# An antibody Fv against a CdiI C-terminal domain-containing protein

The binder covers a surface of short strands and loops, with exposed aromatic side chains in one area and clustered acidic ones in another. The target is a CdiI C-terminal domain-containing protein from Komagataeibacter nataicola, possibly just one domain of it.

Target sequence: MVDIMITGYLLKDIFKSYTRAQIMFDLFFTSEGRMFGEAGYNGSIKIGNFSENFFSNNIFFNARQYQEQWLAAAERVLSNGKSYFLVNVYDPDMANFFTSWPCSVIDGTVYIQNQIIFADQYCLSDILSFQTNLGEIEFIDEDGEKFSTWQTDLHAMQQFRTKMRHLLA

Starting design: VH: EVQLVESGAEVVKPGASVKMSCKASGYRLNHGIFHWIKQTPGQGLEWIGAIRVIAGKSSYTQKFKVKATLTSDKSSSTAYMQLSSLTSEDSAVYFCARERRNTHFGMDYWGQGTSVTVSS VL: DIVMTQSPASLTVSLGQRATISCRASKSVSDGFNSFIHWYQQRPGQPPKLLIYLISNLESGVPARFNGSGSGTDFTLNIHPVEEEDAATYYCQHSMFLPITFGSGTKLEIK

Here is the predicted structure of the unmutated complex.
């Protein structure tokens, strides 16, 4: 937590510098592998100080198709203020839901959650073309409890988009 | 306090239809999913289907697609299941259960069950 | 459909001992982050009660003597030490694919 002894005259350049040094966003594959008998890719998502590993099967998407979705998602965060990242695509004919990392921009801050998209409301092509209506971001669930929400900023998202553009060039 | 209260027991003849209800309270209904589960005596749990209140969309196990119809009424915070063309195989306890909209954490609250008896 | 195979169908355990219940999914039920396996307890005359979600997370109010584990397609519910109130039927359930399916159940008796 920022030091509370920095009373009402916060040094914006110091906070901005501190915030930028600690704020990041990244999404990447580290290796090929197998999980539960399925071939695919090991990867990681990083949002500020948060980090989580994932496995992306390669049955429906190859690595480039995942990365193309990630670039398109980053472009939409920057242009539209809303998007979502997909890190695993599995059988669309059997899926109950797809997990996603939706993003919403509010006052220059990028809020990111881990949410489901129900497959019976949207076919895979609608999801991949960003034709889903996920609504406005909600921070409080139906029981009054906070959703897990992570933060980054538009600068970090721009850096990620630049990285992805270079990678896919 | 989250509660799901189901409608009372039904005793009906073969060929009839029944419509049971599940009234929710203690949370914002428009963010939830209602599941319906069948349990026959001495048997396990069988998922019938679910309805997503906001979207008004229902999903069913294939076996129940013709047998069951799921609806909801947001204004009364109530989910409904209608079973049609009843036979003795439909005699069971029917549970409604909640799953929160943004999770996949299982069914965290259950109704008390509605007993349906089909007798000739 | 995903078949959830539970074993044993029933078991009898002495107070204070360990009960172990197995559940096997016919295919992976993972989204790359979590496996969508949940455990329920049903006491006679009561509705099922959620015990554990996502393999190993205890639902609020569930005692720490319940422990879930597993990976891939093989999952386990452990109860240690077993207490009188644990006499019930236990079900595993997956939620990643449609239709949602439950295991056939394991009846636990205390001797």
């Amino acid at each position: 937590m920022v030091d509370i002894m920095i009373t009402g005259y916060l040094l914006k350049d110091i906070f901005k510098s501190y915030t930028r040094a600690q704020i990041m966003f990244d999404l990447f594959f580290t290796s090929e592998g197998r999980m539960f008998g399925e071939a695919g890719y090991n990867g990681s998502i990083k949002i500020g100080n948060f980090s989580e590993n994932f496995f992306s099967n390669n049955i429906f998407f190859n690595a480039r198709q995942y990365q193309e979705q990630w670039l398109a998602a980053a472009e939409r965060v920057l242009s539209n203020g809303k998007s979502y990242f997909l890190v695993n695509v599995y059988d669309p004919d059997m899926a109950n839901f797809f997990t996603s990392w939706p993003c919403s921009v509010i006052d220059g801050t990028v809020y990111i959650q881990n949410q489901i998209i129900f497959a019976d409301q949207y076919c895979l092509s609608d999801i991949l073309s960003f034709q889903t209506n996920l609504g406005e971001i909600e921070f409080i669930d139906e029981d009054g409890e906070k959703f897990s929400t992570w933060q980054t900023d538009l600068h970090a998202m721009q850096q990620f988009r630049t990285k992805m553009r270079h990678l896919l060039a | 306090e989250v509660q799901l209260v189901e409608s009372g027991a039904e005793v009906v003849k073969p060929g009839a239809s029944v419509k049971m209800s599940c009234k929710a309270s203690g949370y914002r209904l428009n963010h939830g999913i209602f599941h319906w589960i069948k349990q026959t005596p001495g048997q396990g749990l069988e998922w019938i289907g679910a309805i997503r209140v906001i979207a008004g969309k229902s999903s069913y196990t294939q076996k129940f697609k013709v047998k069951a119809t799921l609806t909801s009424d947001k204004s009364s915070s109530t989910a409904y299941m209608q079973l049609s063309s009843l036979t003795s195989e439909d005699s069971a306890v029917y549970f409604c259960a909640r799953e929160r909209r943004n999770t996949h954490f299982g069914m965290d609250y259950w109704g008390q069950g509605t007993s349906v008896t089909v007798s000739s | 459909d995903i078949v959830m195979t539970q074993s044993p169908a029933s078991l009898t355990v002495s107070l204070g001992q360990r009960a172990t219940i197995s559940c096997r999914a016919s295919k992976s039920v993972s989204d790359g982050f979590n496996s969508f396996i949940h455990w329920y307890q049903q006491r006679p005359g009561q509705p099922p009660k959620l015990l554990i979600y996502l393999i190993s997370n205890l639902e609020s109010g569930v005692p720490a003597r319940f422990n879930g584990s597993g990976s891939g397609t093989d999952f386990t519910l452990n109860i240690h030490p077993v207490e009188e109130e644990d006499a019930a039927t236990y079900y595993c359930q997956h939620s990643m694919f449609l239709p949602i399916t439950f295991g056939s159940g394991t009846k636990l008796e205390i001797k």

Every structure and binding verdict here comes from computation, not experiment. Numbering is sequential along each chain, and each round modifies the running best, initially the starting design.

## Heavy-chain CDR2 and the light-chain loops

Round 1 changes heavy-chain R to I at position 52 and T to I at position 103, and is predicted to diminish binding greatly. R52 rests against target F118 and forms a salt bridge with D120, which isoleucine cannot do; T103 has no stable contact. The variant cannot be placed reliably, leaving the cause uncertain.

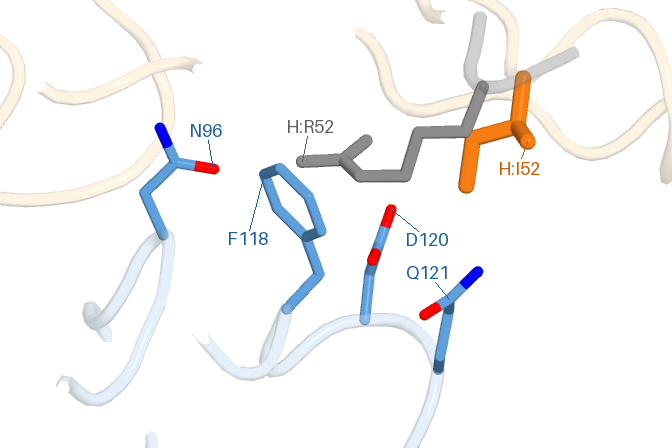
Heavy-chain R to I at position 52, overlaid on the earlier pose near target F118 and D120, with the old side chain gray, the new orange and the target blue. The close-ups each come from a single predicted structure, whose polar contacts are dashed; the text follows the consensus of the predictions, so the two can differ.

Round 2, heavy-chain S to N at position 58 with light-chain F to P at position 97, is expected to give a much weaker binder. Heavy-chain S58 makes no lasting contact, while light-chain F97 lies against target M94 and A95. Proline removes that ring and constrains the backbone, a possible reason no convincing complex emerges.

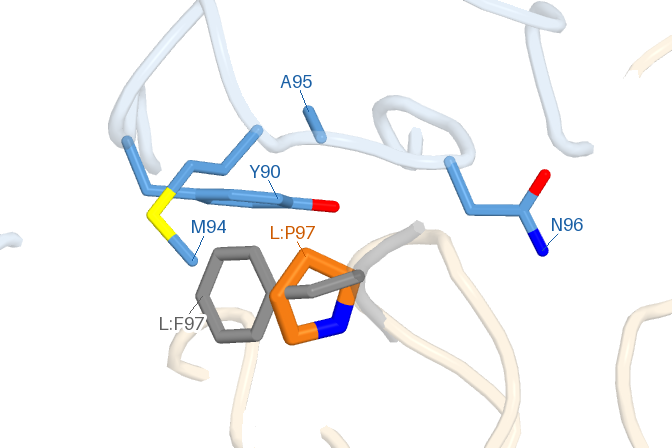
Light-chain F to P at position 97, overlaid on the earlier pose near target M94 and A95.

Round 3 combines light-chain S to T at position 30, F to Q at position 33 and M to G at position 96, and is predicted to be very harmful. The original residues meet target F36, the E52–F54 stretch and Y90, respectively. Losing hydrophobic bulk may explain why the model finds no dependable pose.

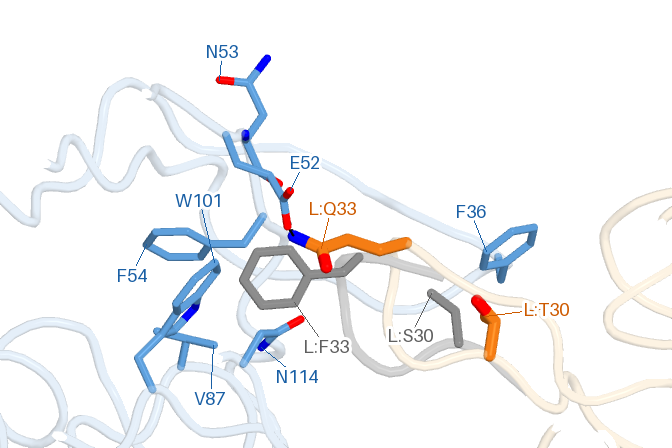
Light-chain F to Q at position 33 and S to T at position 30, with target F36, E52, N53 and F54.

## Heavy-chain CDR3 and both CDR1 loops

In round 4, heavy-chain R to T at position 28 and N to R at position 102 are predicted to boost binding. T28 keeps a backbone hydrogen bond to target E142 but loses those to I140 and D141. R102 retains the asparagine's contacts with target Q115 and F147, adding hydrogen bonds to Q115 and the L134 backbone and a salt bridge with E138. A long cation plausibly suits this acidic neighbourhood, and the pair is carried forward.

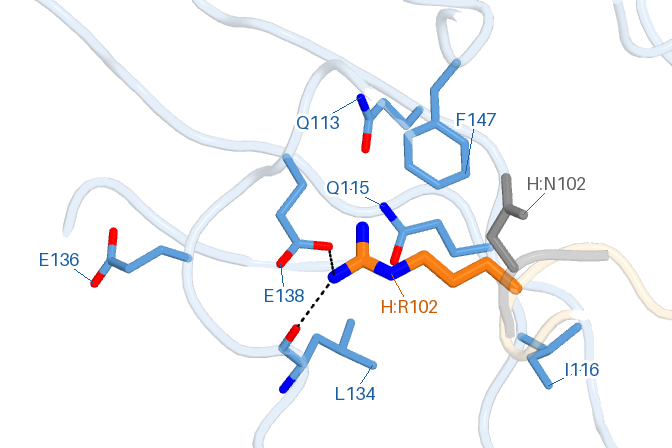
Heavy-chain N to R at position 102, with target Q115, L134, E138 and F147.

Round 5 brings heavy-chain E to Q at position 99 and H to D at position 104, and the result is expected to be a stronger binder. Q99 grazes target I116 and F118, where the glutamate had no stable contact. D104 stays against target F97 but gives up the histidine's contacts with I116 and F118. These shifts do not clearly explain the gain. Both substitutions join the running best.

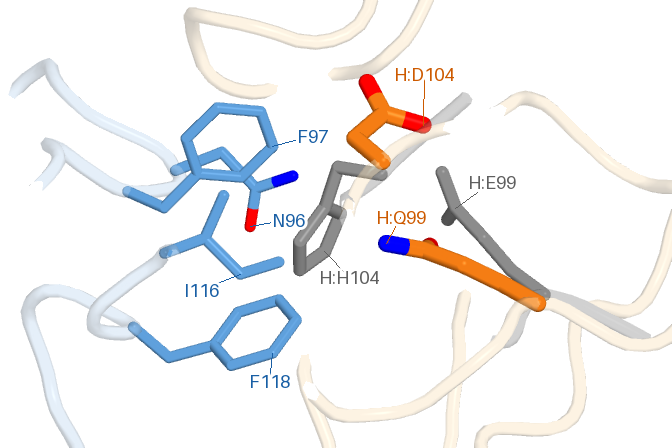
Heavy-chain H to D at position 104 and E to Q at position 99, with target F97, I116 and F118.

Round 6 makes heavy-chain R to G at position 98, plus light-chain S to T at position 28 and D to G at position 31, and is predicted to diminish binding sharply. Heavy-chain R98 pairs with target D143; light-chain S28 touches target F36, and light-chain D31 hydrogen-bonds to target N88 and T99. Glycines cannot supply side-chain bonds, which may be why no trustworthy pose remains.

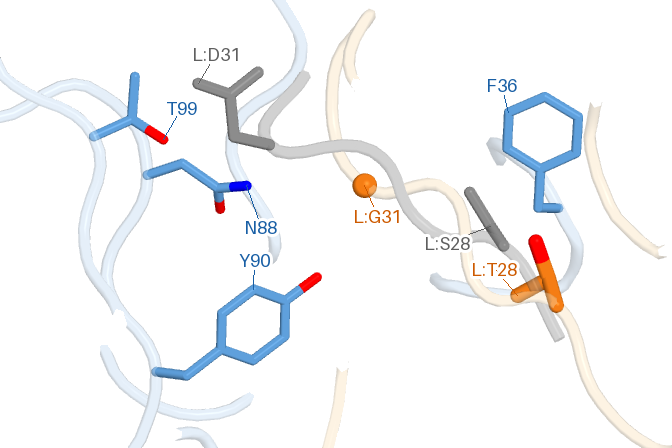
Light-chain D to G at position 31 and S to T at position 28, with target F36, N88 and T99.

## Around target F118 and M94

Round 7, heavy-chain I to V at position 33 with light-chain F to S at position 97, is predicted to be very harmful. The original side chains cover target F118 and M94, respectively. Both replacements are smaller, so lost hydrophobic contact is a reasonable guess, though the variant's placement is uncertain.

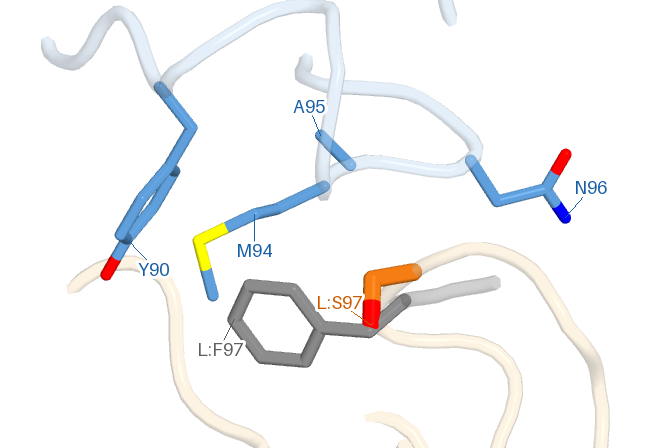
Light-chain F to S at position 97, overlaid on the earlier pose near target M94 and A95.

With heavy-chain T to S at position 28 and R to G at position 52, round 8 is expected to yield a weaker binder. S28 regains contact with target E142. G52 bonds to the target D120 backbone but loses the salt bridge and the contact with F118, while heavy-chain R102 lets go of target E138. These losses apparently outweigh new contacts around target Q121.

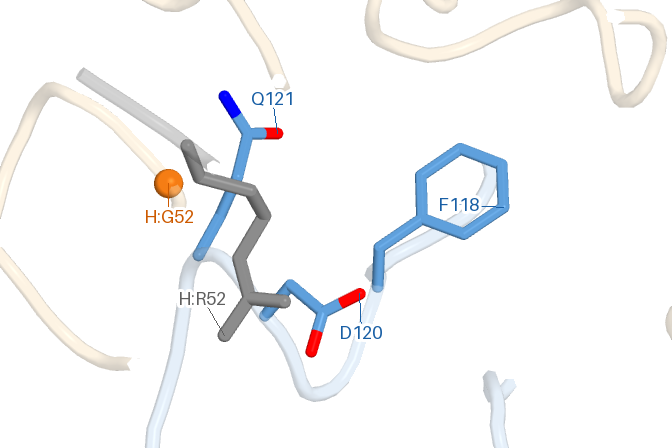
Heavy-chain R to G at position 52, with target F118, D120 and Q121.

Round 9 changes light-chain F to L at position 33 and L to Y at position 98, and is predicted to diminish binding severely. Light-chain F33 sits against target F50, E52 and W101, while L98 meets target M94 and N96. Leucine may fill the aromatic site poorly, or tyrosine may crowd the loop; without a credible pose, neither can be singled out.

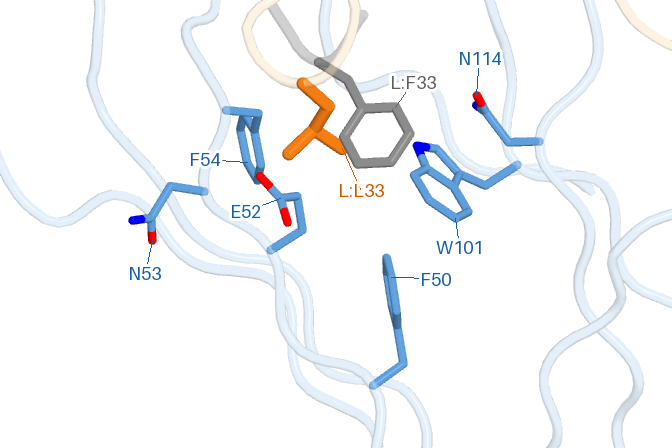
Light-chain F to L at position 33, overlaid on the earlier pose near target F50, E52 and W101.

Round 10, light-chain L to K at position 98 alone, is predicted to be helpful. K98 preserves the backbone bond to target M94 and the contact with N96, adding contact with A95 and a hydrogen bond to the P92 backbone. Lysine's flexible stem and polar tip seem to suit this loop, and it is kept.

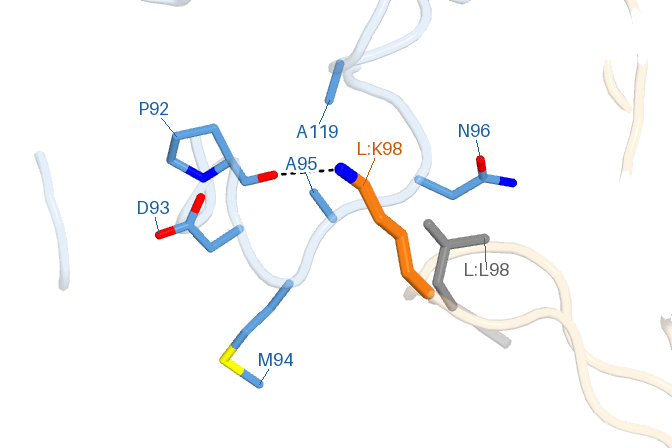
Light-chain L to K at position 98, with target P92, M94, A95 and N96.

## The acidic loop and the strand around target F54

Round 11 pairs heavy-chain R to I at position 101 with light-chain F to Y at position 33, and is expected to give a weaker binder. I101 keeps the backbone hydrogen bond to target E142 but loses the salt bridge with E138. Y33 still meets target E52 and F54, but no longer I45, V87 or W101, perhaps because its hydroxyl fits poorly among them.

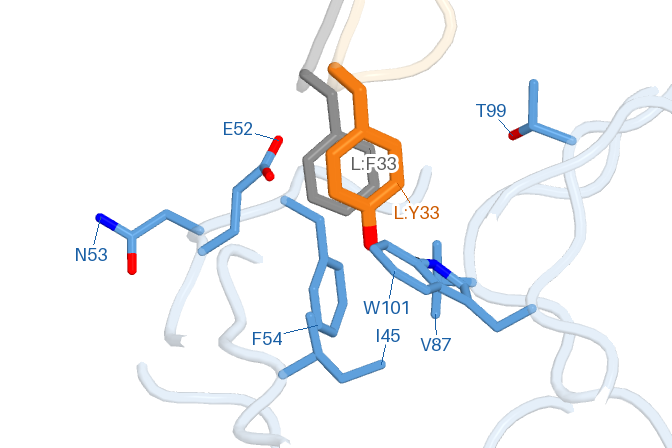
Light-chain F to Y at position 33, with target I45, E52, F54, V87 and W101.

Heavy-chain I to D at position 54 and light-chain G to H at position 32, in round 12, are predicted to be very harmful. Heavy-chain position 54 has no stable contact either way. H32 presses against target M35 and N53–F55, which glycine only brushes, while light-chain S30 and D31 lose hydrogen bonds to target Y90 and T99.

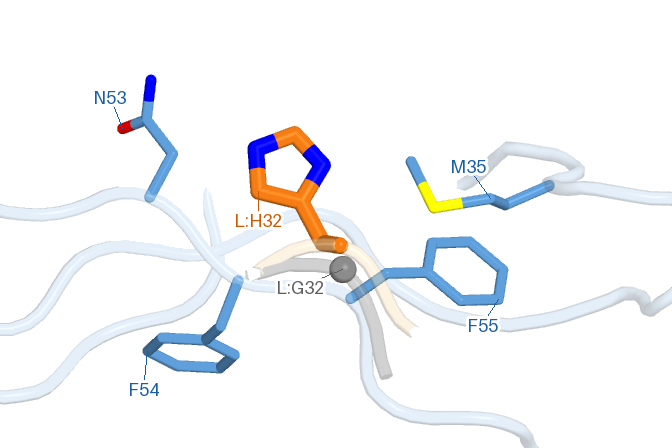
Light-chain G to H at position 32, with target M35, N53, F54 and F55.

Round 13 makes only light-chain G to H at position 32, which is predicted to diminish binding. H32 gains a hydrogen bond to the target N53 backbone, but the same neighbouring bonds disappear, suggesting that its bulk shifts the loop. The steeper drop in round 12 implicates heavy-chain D54 too, although contacts do not explain why.

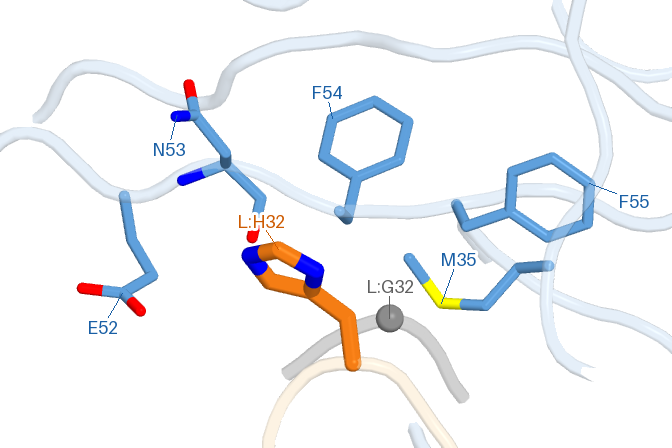
Light-chain G to H at position 32, with target M35, E52, N53, F54 and F55.

In round 14, heavy-chain R to I at position 101 by itself is predicted to be harmful. The backbone bond to target E142 again survives and the salt bridge with E138 goes, so the charge probably matters. This substitution could account for round 11, leaving the effect of light-chain Y33 unresolved.

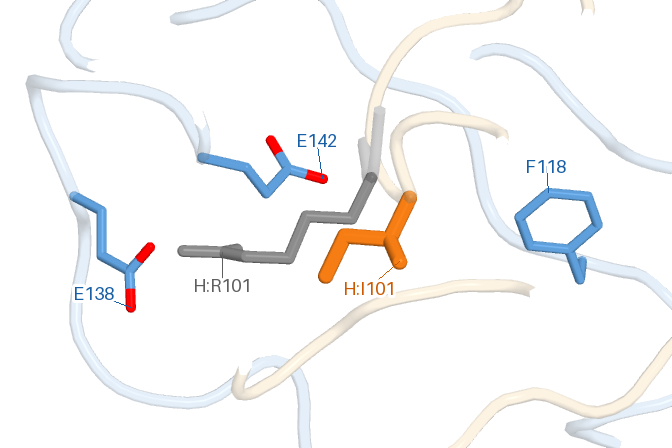
Heavy-chain R to I at position 101, with target F118, E138 and E142.

Round 15, heavy-chain H to K at position 31, is predicted to be harmless, with no clear gain. Histidine skims target E138 and E142, and lysine skims only E142, forming no salt bridge. The running best stays unchanged.

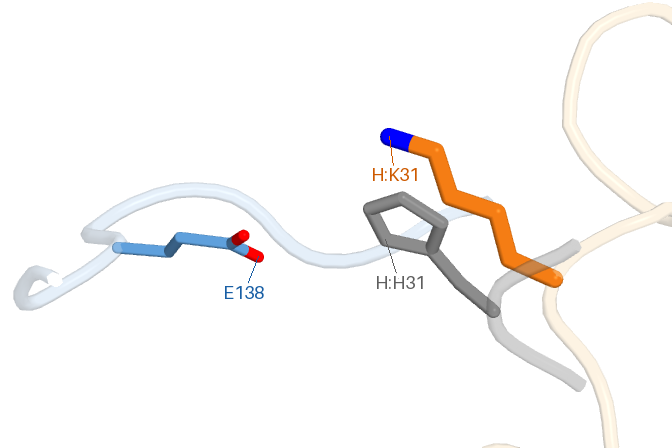
Heavy-chain H to K at position 31, with target E138.

## The loop around target D120

Round 16 combines heavy-chain R to Y at position 52 and K to R at position 57 with light-chain N to G at position 34, and is predicted to boost binding. Y52 gives up the salt bridge but lies across target F118, D120 and Q121. R57 trades lysine's contacts with target D120 for Q121 and Y122, while heavy-chain S59 hydrogen-bonds to D120. Light-chain position 34 has no stable contact before or after. Broader packing may explain the gain, but credit cannot be divided. All three are kept.

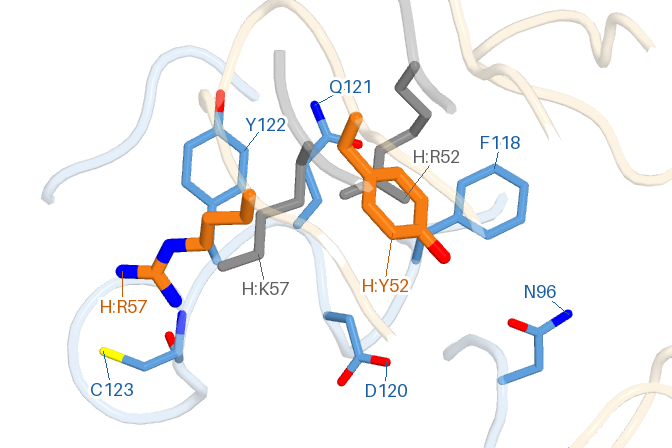
Heavy-chain R to Y at position 52 and K to R at position 57, with target F118, D120, Q121 and Y122.

## What this target wants

The overall best design combines rounds 4, 5, 10 and 16, and is expected to be a much stronger binder than the start.

Final design: VH: EVQLVESGAEVVKPGASVKMSCKASGYTLNHGIFHWIKQTPGQGLEWIGAIYVIAGRSSYTQKFKVKATLTSDKSSSTAYMQLSSLTSEDSAVYFCARQRRRTDFGMDYWGQGTSVTVSS VL: DIVMTQSPASLTVSLGQRATISCRASKSVSDGFGSFIHWYQQRPGQPPKLLIYLISNLESGVPARFNGSGSGTDFTLNIHPVEEEDAATYYCQHSMFKPITFGSGTKLEIK

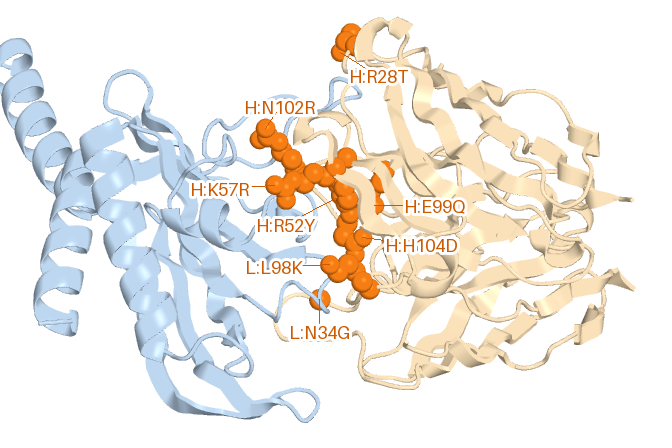
The whole final complex, with the target pale blue, the binder pale orange and side chains that differ from the start as orange spheres.

The predictions favor heavy-chain arginines at 98, 100, 101 and 102, facing the target's acidic E136–D143 stretch, with the most direct evidence at 101. Around target F118 and D120, they favor heavy-chain I33 and a large side chain at 52, where tyrosine serves without a charge, alongside R57 and S59. Heavy-chain Q99 and D104 are favored as a pair.

On the light chain, the predictions favor lysine at 98, which in the final model also pairs with target D120, along with hydrogen-bonding D31, small G32 and hydrophobic F33, M96 and F97. They argue against adding bulk at light-chain 32 or removing the charge at heavy-chain 101 and, less certainly because those substitutions come in groups, against shrinking the hydrophobic side chains or placing aspartate at heavy-chain 54.